# Fitting a nanobody to a helical face of a synthase-family protein

How does a binder cover a greasy surface with charges around its rim? Nonpolar side chains need close neighbors, while polar groups that lose their water need new partners. That was the problem posed by a largely helical site on a phytoene/squalene synthase family protein from Flavobacteriales.

The target sequence: MKEIFDIVSYRSSEITTKLYSTSFSLGIKALDRELHKPIYAIYGFVRLADEIVDTFHNFDKETLLSKFKHDTHESIKDKISLNPILNSFQDVVNSYNIDLDLVDTF

The starting nanobody: EVQLVESGGGLVQAGESLRLSCAASGSIDNFEFIGWYRQPPGKQREGVAAILIKGFILYAESVKGRFAISKANAKNTVYLQMNSLRPEDTAVYYCKVGDDENEYWGQGTQVTVSS

The predicted pose of the binder on its target:
Amino acid sequence: MKEIFDIVSYRSSEITTKLYSTSFSLGIKALDRELHKPIYAIYGFVRLADEIVDTFHNFDKETLLSKFKHDTHESIKDKISLNPILNSFQDVVNSYNIDLDLVDTF
Amino acid sequence: EVQLVESGGGLVQAGESLRLSCAASGSIDNFEFIGWYRQPPGKQREGVAAILIKGFILYAESVKGRFAISKANAKNTVYLQMNSLRPEDTAVYYCKVGDDENEYWGQGTQVTVSS
Repeated sequence: MKEIFDIVSYRSSEITTKLYSTSFSLGIKALDRELHKPIYAIYGFVRLADEIVDTFHNFDKETLLSKFKHDTHESIKDKISLNPILNSFQDVVNSYNIDLDLVDTF
Repeated sequence: EVQLVESGGGLVQAGESLRLSCAASGSIDNFEFIGWYRQPPGKQREGVAAILIKGFILYAESVKGRFAISKANAKNTVYLQMNSLRPEDTAVYYCKVGDDENEYWGQGTQVTVSS
């Protein structure tokens, strides 16, 4: 069921965010529940993109980044991705009308 | 250590506008989270708007289209433009900044919207 996959996607983004930033996770507790999920989705996406650039030195980073950018745009258009991080991100982009120019700056 | 001071609150009529400012004692360039929160009378503090890493901006559903968050790094200042104010926007408004290791809160500024 897509509803379960969407739950898994947002939980995956939350885990990614928390593993890379503990102070941010503590700071969002005061936000209403409606903002926790989109914040985690955005941060999980950004942290994954940063890993491609900063960490995956023994891999073809240019090819990985190009694929990541392509998959990001496809997910926003298709309103789904099998990559859980991209799936929660596309949901936030489409639900909050985030500027696609910001997405391209990665 | 960064200190935050909010200003620009006050009493206004429904439908009017206010601009809140949050002056930081130091650079805000390095923060990964910059946000405005509010605490309505007798209620828990709630998020209003945030500037996230890479410039992503989020709004609470209740303020989307009416409020605008921005920052001026050269002035170390965060803004909240509040348009089409409603009585339910009445609250103490707080700014917050943070990164991986630290978070800082302002002391708040009162906004009261009468009908």

All structures and binding effects here came from computation, not experiment. Numbering runs sequentially along each chain, without an antibody scheme.

At the start, the binder's CDR2 loop laid L52, I53, F56 and L58 across a nonpolar stretch around target I39, I42 and V46. In CDR1, F33 met target F24 and L31, while CDR3 hydrogen-bonded to target S21 and S23. Binder E32 and D100 formed salt bridges with target R47. A script chose the mutations, and each candidate was built on and compared with the best design so far, the incumbent.

## K to W at position 54, G to Q at 98, E to Y at 101

The predicted binding outlook was positive, and this candidate replaced the starting design.

In CDR2, K54 had touched target V46 and F106 and formed a salt bridge with D50. Tryptophan gave up the bridge, kept both nonpolar neighbors and added target F45 and A49, a natural setting for a broad ring. In CDR3, G98 had lacked a steady partner, whereas glutamine reached target F24 and G27 and hydrogen-bonded to the F24 backbone. Y101 kept its predecessor's backbone bond to target S23, though binder D99 and D100 lost backbone bonding there. The added coverage plausibly outweighed the losses, but no mutation was isolated.

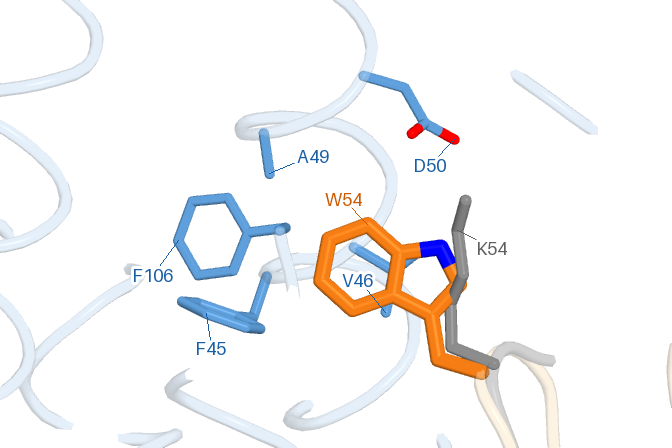
K to W at position 54 near target F45, V46, A49, D50 and F106, with the old side chain gray, the new one orange and target residues blue. The close-ups each come from a single predicted structure, whose polar contacts are dashed; a bond that most other predictions lack is treated as absent in the text.

## G to R at position 55, E to Y at 103

Predicted binding was far worse than the incumbent's, and both mutations were dropped.

G55 in CDR2 had only grazed target L102, and E103 in CDR3 had grazed G27. The candidate could not be placed reliably, so its contacts were unknown. The faint earlier contacts did not explain the result, although the loop may have needed glycine's flexibility.

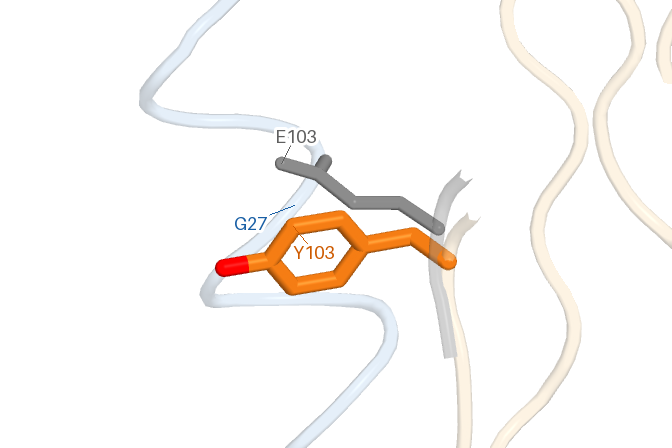
E to Y at position 103, with target G27.

## I to L at position 34, L to I at 58, E to G at 103

This variant was predicted to be affinity-enhancing and became the incumbent.

Position 58 stayed against target P38, I39 and Y96 but traded I42 for L35. Isoleucine branches nearer the backbone, offering the same greasy bulk in another shape. Neither L34 in CDR1 nor G103 held a steady contact. Elsewhere, binder F33 gained target I39, and binder Q98 lost its bond to the F24 backbone. These small exchanges gave no clear cause for the gain.

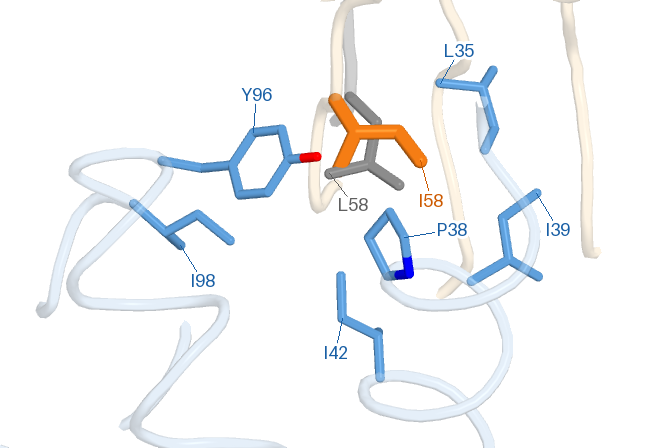
L to I at position 58, with target L35, P38, I39, I42, Y96 and I98.

## E to W at position 32, F to N at 33, I to W at 58

The binder bearing these was modelled to engage far less tightly than the incumbent, which stayed.

E32 had rested against target Y43, bonding to it through the backbone, and F33 had lain among target F24, I28 and I39. No trustworthy complex emerged. Asparagine would put a small polar group in that oily patch, and tryptophan might crowd the space I58 had filled.

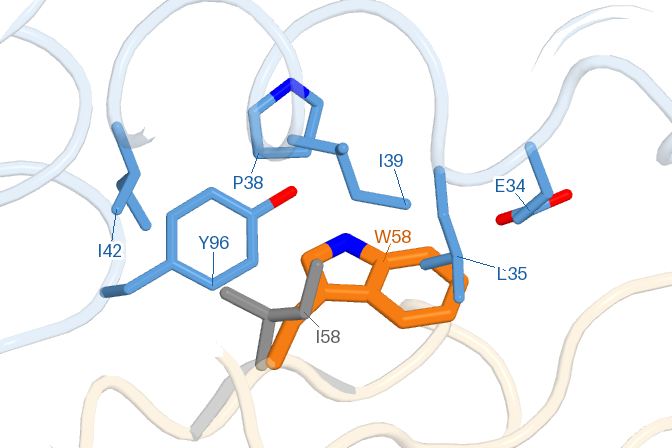
I to W at position 58, laid onto the earlier design's pose, with target E34, L35, P38, I39, I42 and Y96.

## E to N at position 32, I to M at 53

In the predictions, this pair appeared to boost binding, and it was carried forward.

Position 32 left target Y43 and, as a shorter, neutral asparagine, settled against F24. M53 kept isoleucine's partners, target Y43 and V46. Binder F56 gained target V46 and V103, and framework G47 gained a backbone hydrogen bond to target D32. Flexible methionine may have let CDR2 seat more snugly, though either mutation could have been responsible.

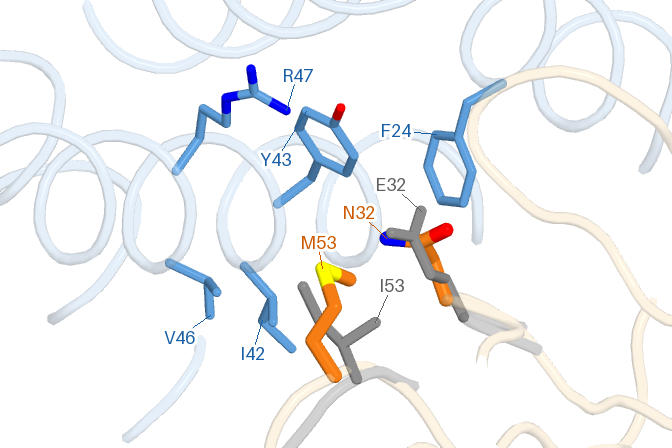
I to M at position 53 and E to N at 32, with target F24, I42, Y43, V46 and R47.

## F to M at position 56, I to Y at 58, D to N at 99

Computed affinity worsened sharply, and the incumbent stood.

F56 had nestled among target I42, V46, F89, I98, L102 and V103, while D99 in CDR3 merely brushed F24. The new arrangement was too uncertain to read. Methionine may have filled the pocket less well than a flat ring, or tyrosine may have been too large for the place I58 held beside target P38 and Y96.

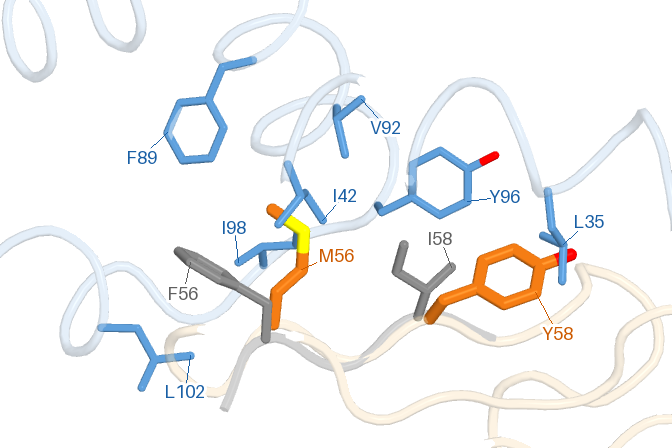
I to Y at position 58 and F to M at 56, laid onto the earlier design's pose, with target L35, I42, F89, V92, Y96, I98 and L102.

## N to D at position 32, G to K at 55, D to R at 99

The predicted outlook was strongly negative, so none was kept.

N32 had touched target F24, and the other positions had been marginal. With no dependable pose, the cause stayed open. Each mutation altered charge, and arginine at 99 might have been unwelcome near target R47. This was also another loss involving a long, positive side chain in place of G55.

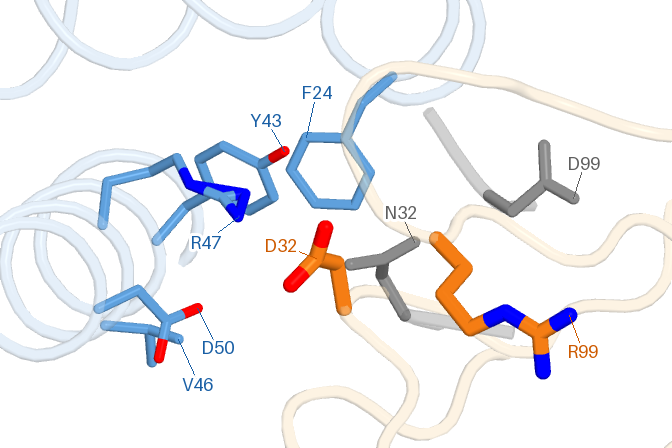
N to D at position 32 and D to R at 99, with target F24, Y43, V46, R47 and D50.

## L to F at position 52, F to W at 56

Modelled binding fell far below the incumbent's, and the pair was discarded.

L52 had lain against target I39 and I42, next to the pocket holding F56. Both replacements were hydrophobic, yet the candidate found no convincing placement. Enlarging either side chain may have overfilled the available space.

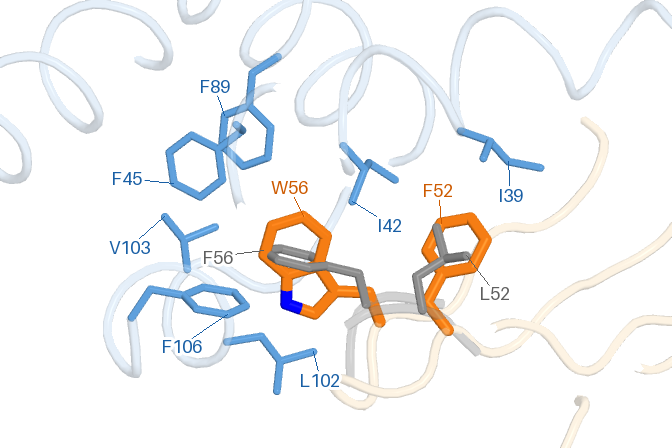
F to W at position 56 and L to F at 52, with target I39, I42, F45, F89, L102, V103 and F106.

## N to G at position 32, F to K at 33, F to I at 56

This variant was predicted to be strongly affinity-lowering and was set aside.

It removed the rings from both nonpolar patches, along with the N32 side chain beside target F24. Its pose was unresolved. Lysine would bring charge among target F24, I28 and I39, and isoleucine might not reach as far toward F89 as phenylalanine had.

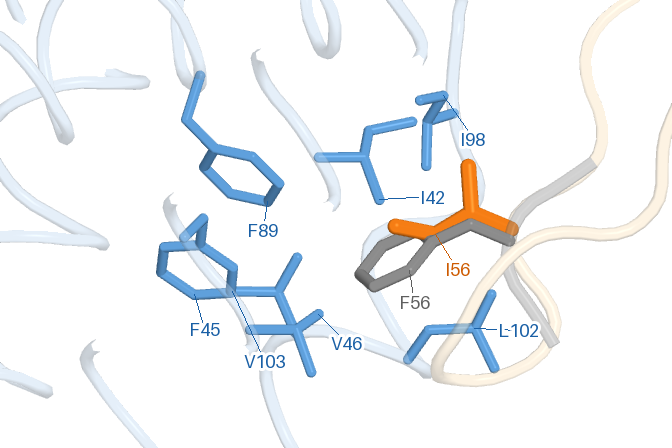
F to I at position 56, laid onto the earlier design's pose, with target I42, F45, V46, F89, I98, L102 and V103.

## L to I at position 52, F to R at 56

This binder was expected to hold the target much less tightly, leaving the incumbent in place.

No reliable geometry was obtained. Isoleucine was a modest change beside target I39 and I42. Arginine was the likelier culprit, since the pocket around F56 offered no acidic partner to repay burying a charge.

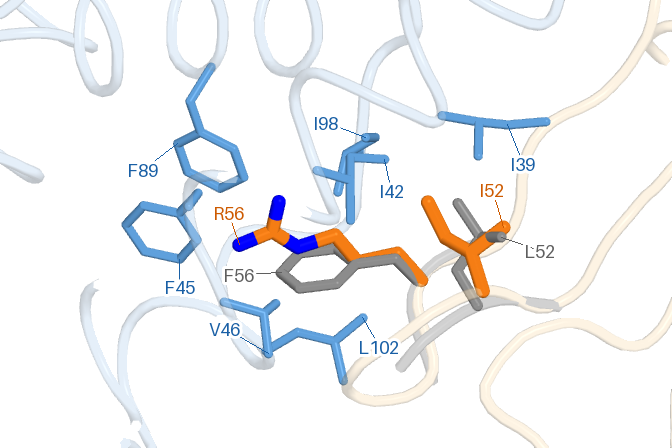
F to R at position 56 and L to I at 52, laid onto the earlier design's pose, with target I39, I42, F45, V46, F89, I98 and L102.

## M to W at position 53, Y to M at 59, Q to T at 98

These appeared to compromise predicted binding severely and were not retained.

M53 had met target Y43 and V46, Y59 in CDR2 had skimmed L35 and Y96, and Q98 had touched F24 while bonding to the S23 backbone. The new contacts could not be established. Rigid tryptophan might not fit where methionine had, and threonine might be too short for glutamine's bond.

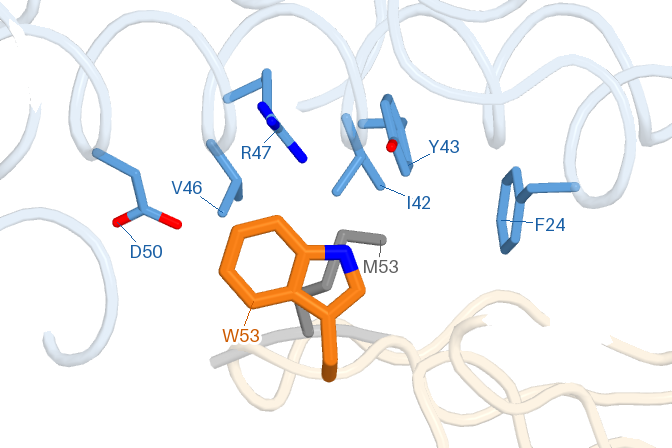
M to W at position 53, laid onto the earlier design's pose, with target F24, I42, Y43, V46, R47 and D50.

## I to Y at position 58, Y to V at 101

Computed affinity dropped steeply, and the incumbent remained.

Again the placement was unreliable. Y101 had bonded to target S23 through its backbone, which valine could in principle also do. Suspicion therefore leaned toward position 58, where every aromatic tried against target L35, P38, I39 and Y96 had accompanied a large loss.

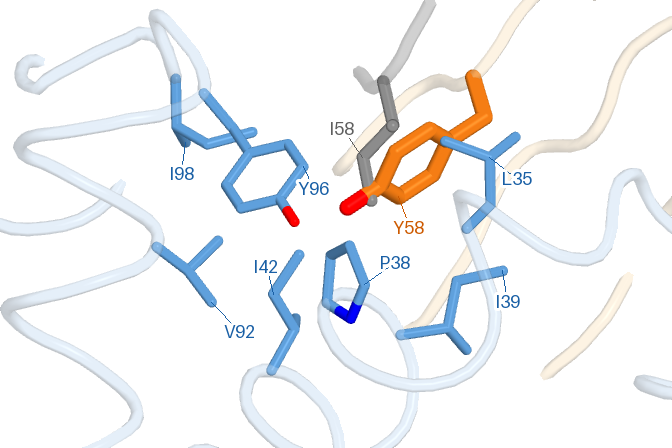
I to Y at position 58, with target L35, P38, I39, I42, V92, Y96 and I98.

## F to W at position 33, Q to F at 98

The modelled outlook was decidedly negative, and neither was adopted.

Both original residues had touched target F24, so larger replacements might have crowded one another there. Phenylalanine also lacked the amide that Q98 could offer target S23. Without a credible pose, these remained guesses.

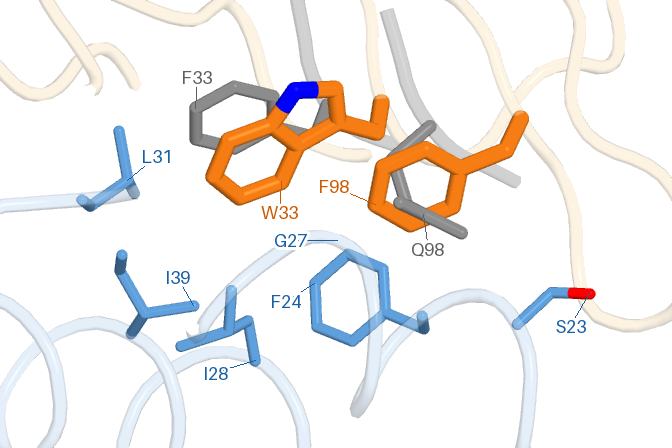
F to W at position 33 and Q to F at 98, with target S23, F24, G27, I28, L31 and I39.

## D to E at position 29, F to Y at 33

Predicted binding was better than the incumbent's, and this candidate took over.

Y33 retained phenylalanine's contacts with target F24, I28 and I39 and added L31. Position 29 in CDR1 had no steady contact before or after, making tyrosine, the same ring plus a hydroxyl, the more plausible contributor. Elsewhere, binder K96 shifted from target L31 to G27, and binder F56 lost target V46. Framework G47 lost its bond to target D32, while framework E46 came against that residue despite their like charges.

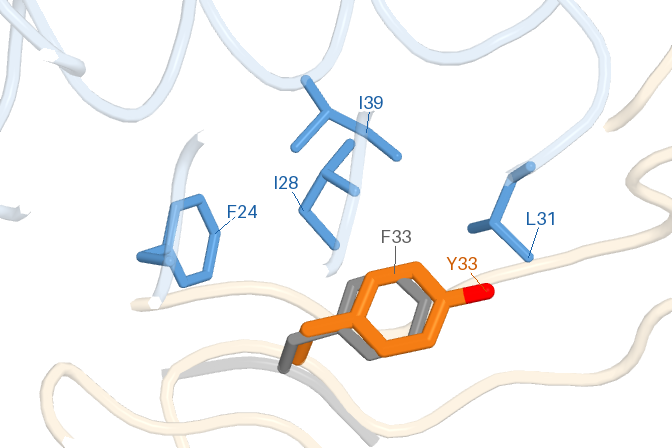
F to Y at position 33, with target F24, I28, L31 and I39.

## L to Y at position 52, K to S at 96

This variant was computed to lower affinity greatly and was dropped.

Its position on the target was uncertain. Tyrosine, like phenylalanine earlier, may have been too bulky against target I39 and I42. In CDR3, serine would probably fall short of target G27, which K96 had reached.

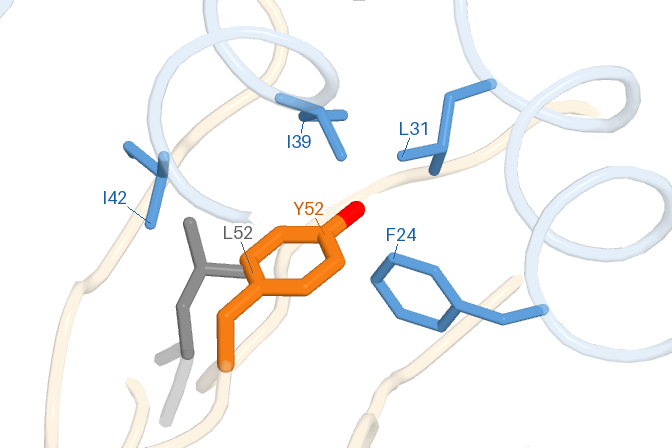
L to Y at position 52, with target F24, L31, I39 and I42.

## M to L at position 53, F to Q at 56, D to Y at 99

This binder was predicted to engage far more weakly than the incumbent and was not kept.

M53 had spanned target I42, Y43 and V46, and D99 had only brushed S23 and F24. No dependable complex was found. Leucine preserved nonpolar character, so the likelier problem was glutamine's polar amide in the oily pocket F56 had occupied.

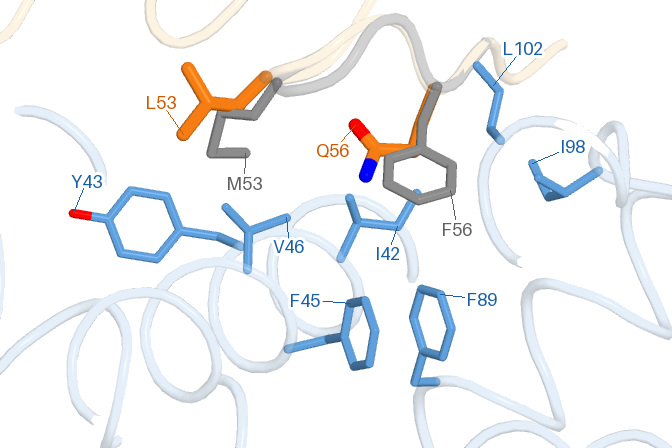
F to Q at position 56 and M to L at 53, laid onto the earlier design's pose, with target I42, Y43, F45, V46, F89, I98 and L102.

## What the predictions favored

The best design was the candidate that introduced E29 and Y33, while inheriting N32, L34, M53, W54, I58, Q98, Y101 and G103. Its predicted binding was far better than the starting nanobody's, with moderate confidence in the interface.

Its sequence: EVQLVESGGGLVQAGESLRLSCAASGSIENFNYLGWYRQPPGKQREGVAAILMWGFIIYAESVKGRFAISKANAKNTVYLQMNSLRPEDTAVYYCKVQDDYNGYWGQGTQVTVSS

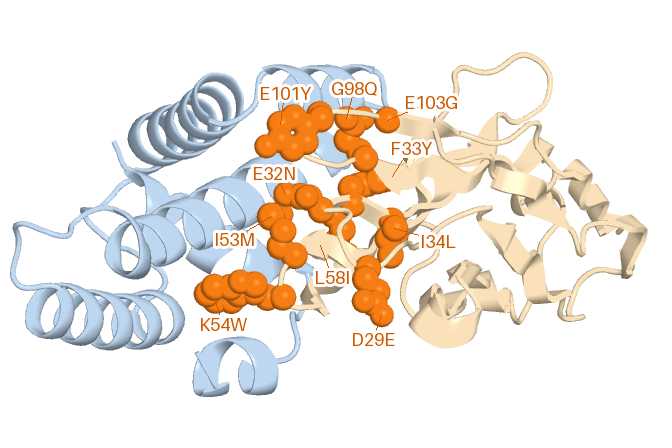
The whole final complex, with the target pale blue, the binder pale orange and side chains that differ from the start as orange spheres.

Because mutations came in groups, the preferences at single positions were inferences. The predictions favored a closely fitted, nonpolar CDR2. F56 filled the pocket of target I42, F89, I98, L102 and V103, and W54 covered F45, V46, A49 and F106. Around them, L52, M53 and I58 supplied medium-sized, nonaromatic side chains along the target surface from L35 to V46. In CDR1, they favored tyrosine at 33 against target F24, I28, L31 and I39, with neutral N32 beside it. At the polar rim, binder Q98 and the Y101 backbone bonded to target S23, while binder D100 bonded to target S21 and Y43 and paired with R47.

They argued against replacing F56, putting aromatic rings at 52, 53 or 58, putting tryptophan, asparagine or lysine at 33, and swapping G55 for a long, positive side chain. In these models, the target wanted greasy side chains of the right size and shape at the center, with hydrogen bonds and paired charges at the edge.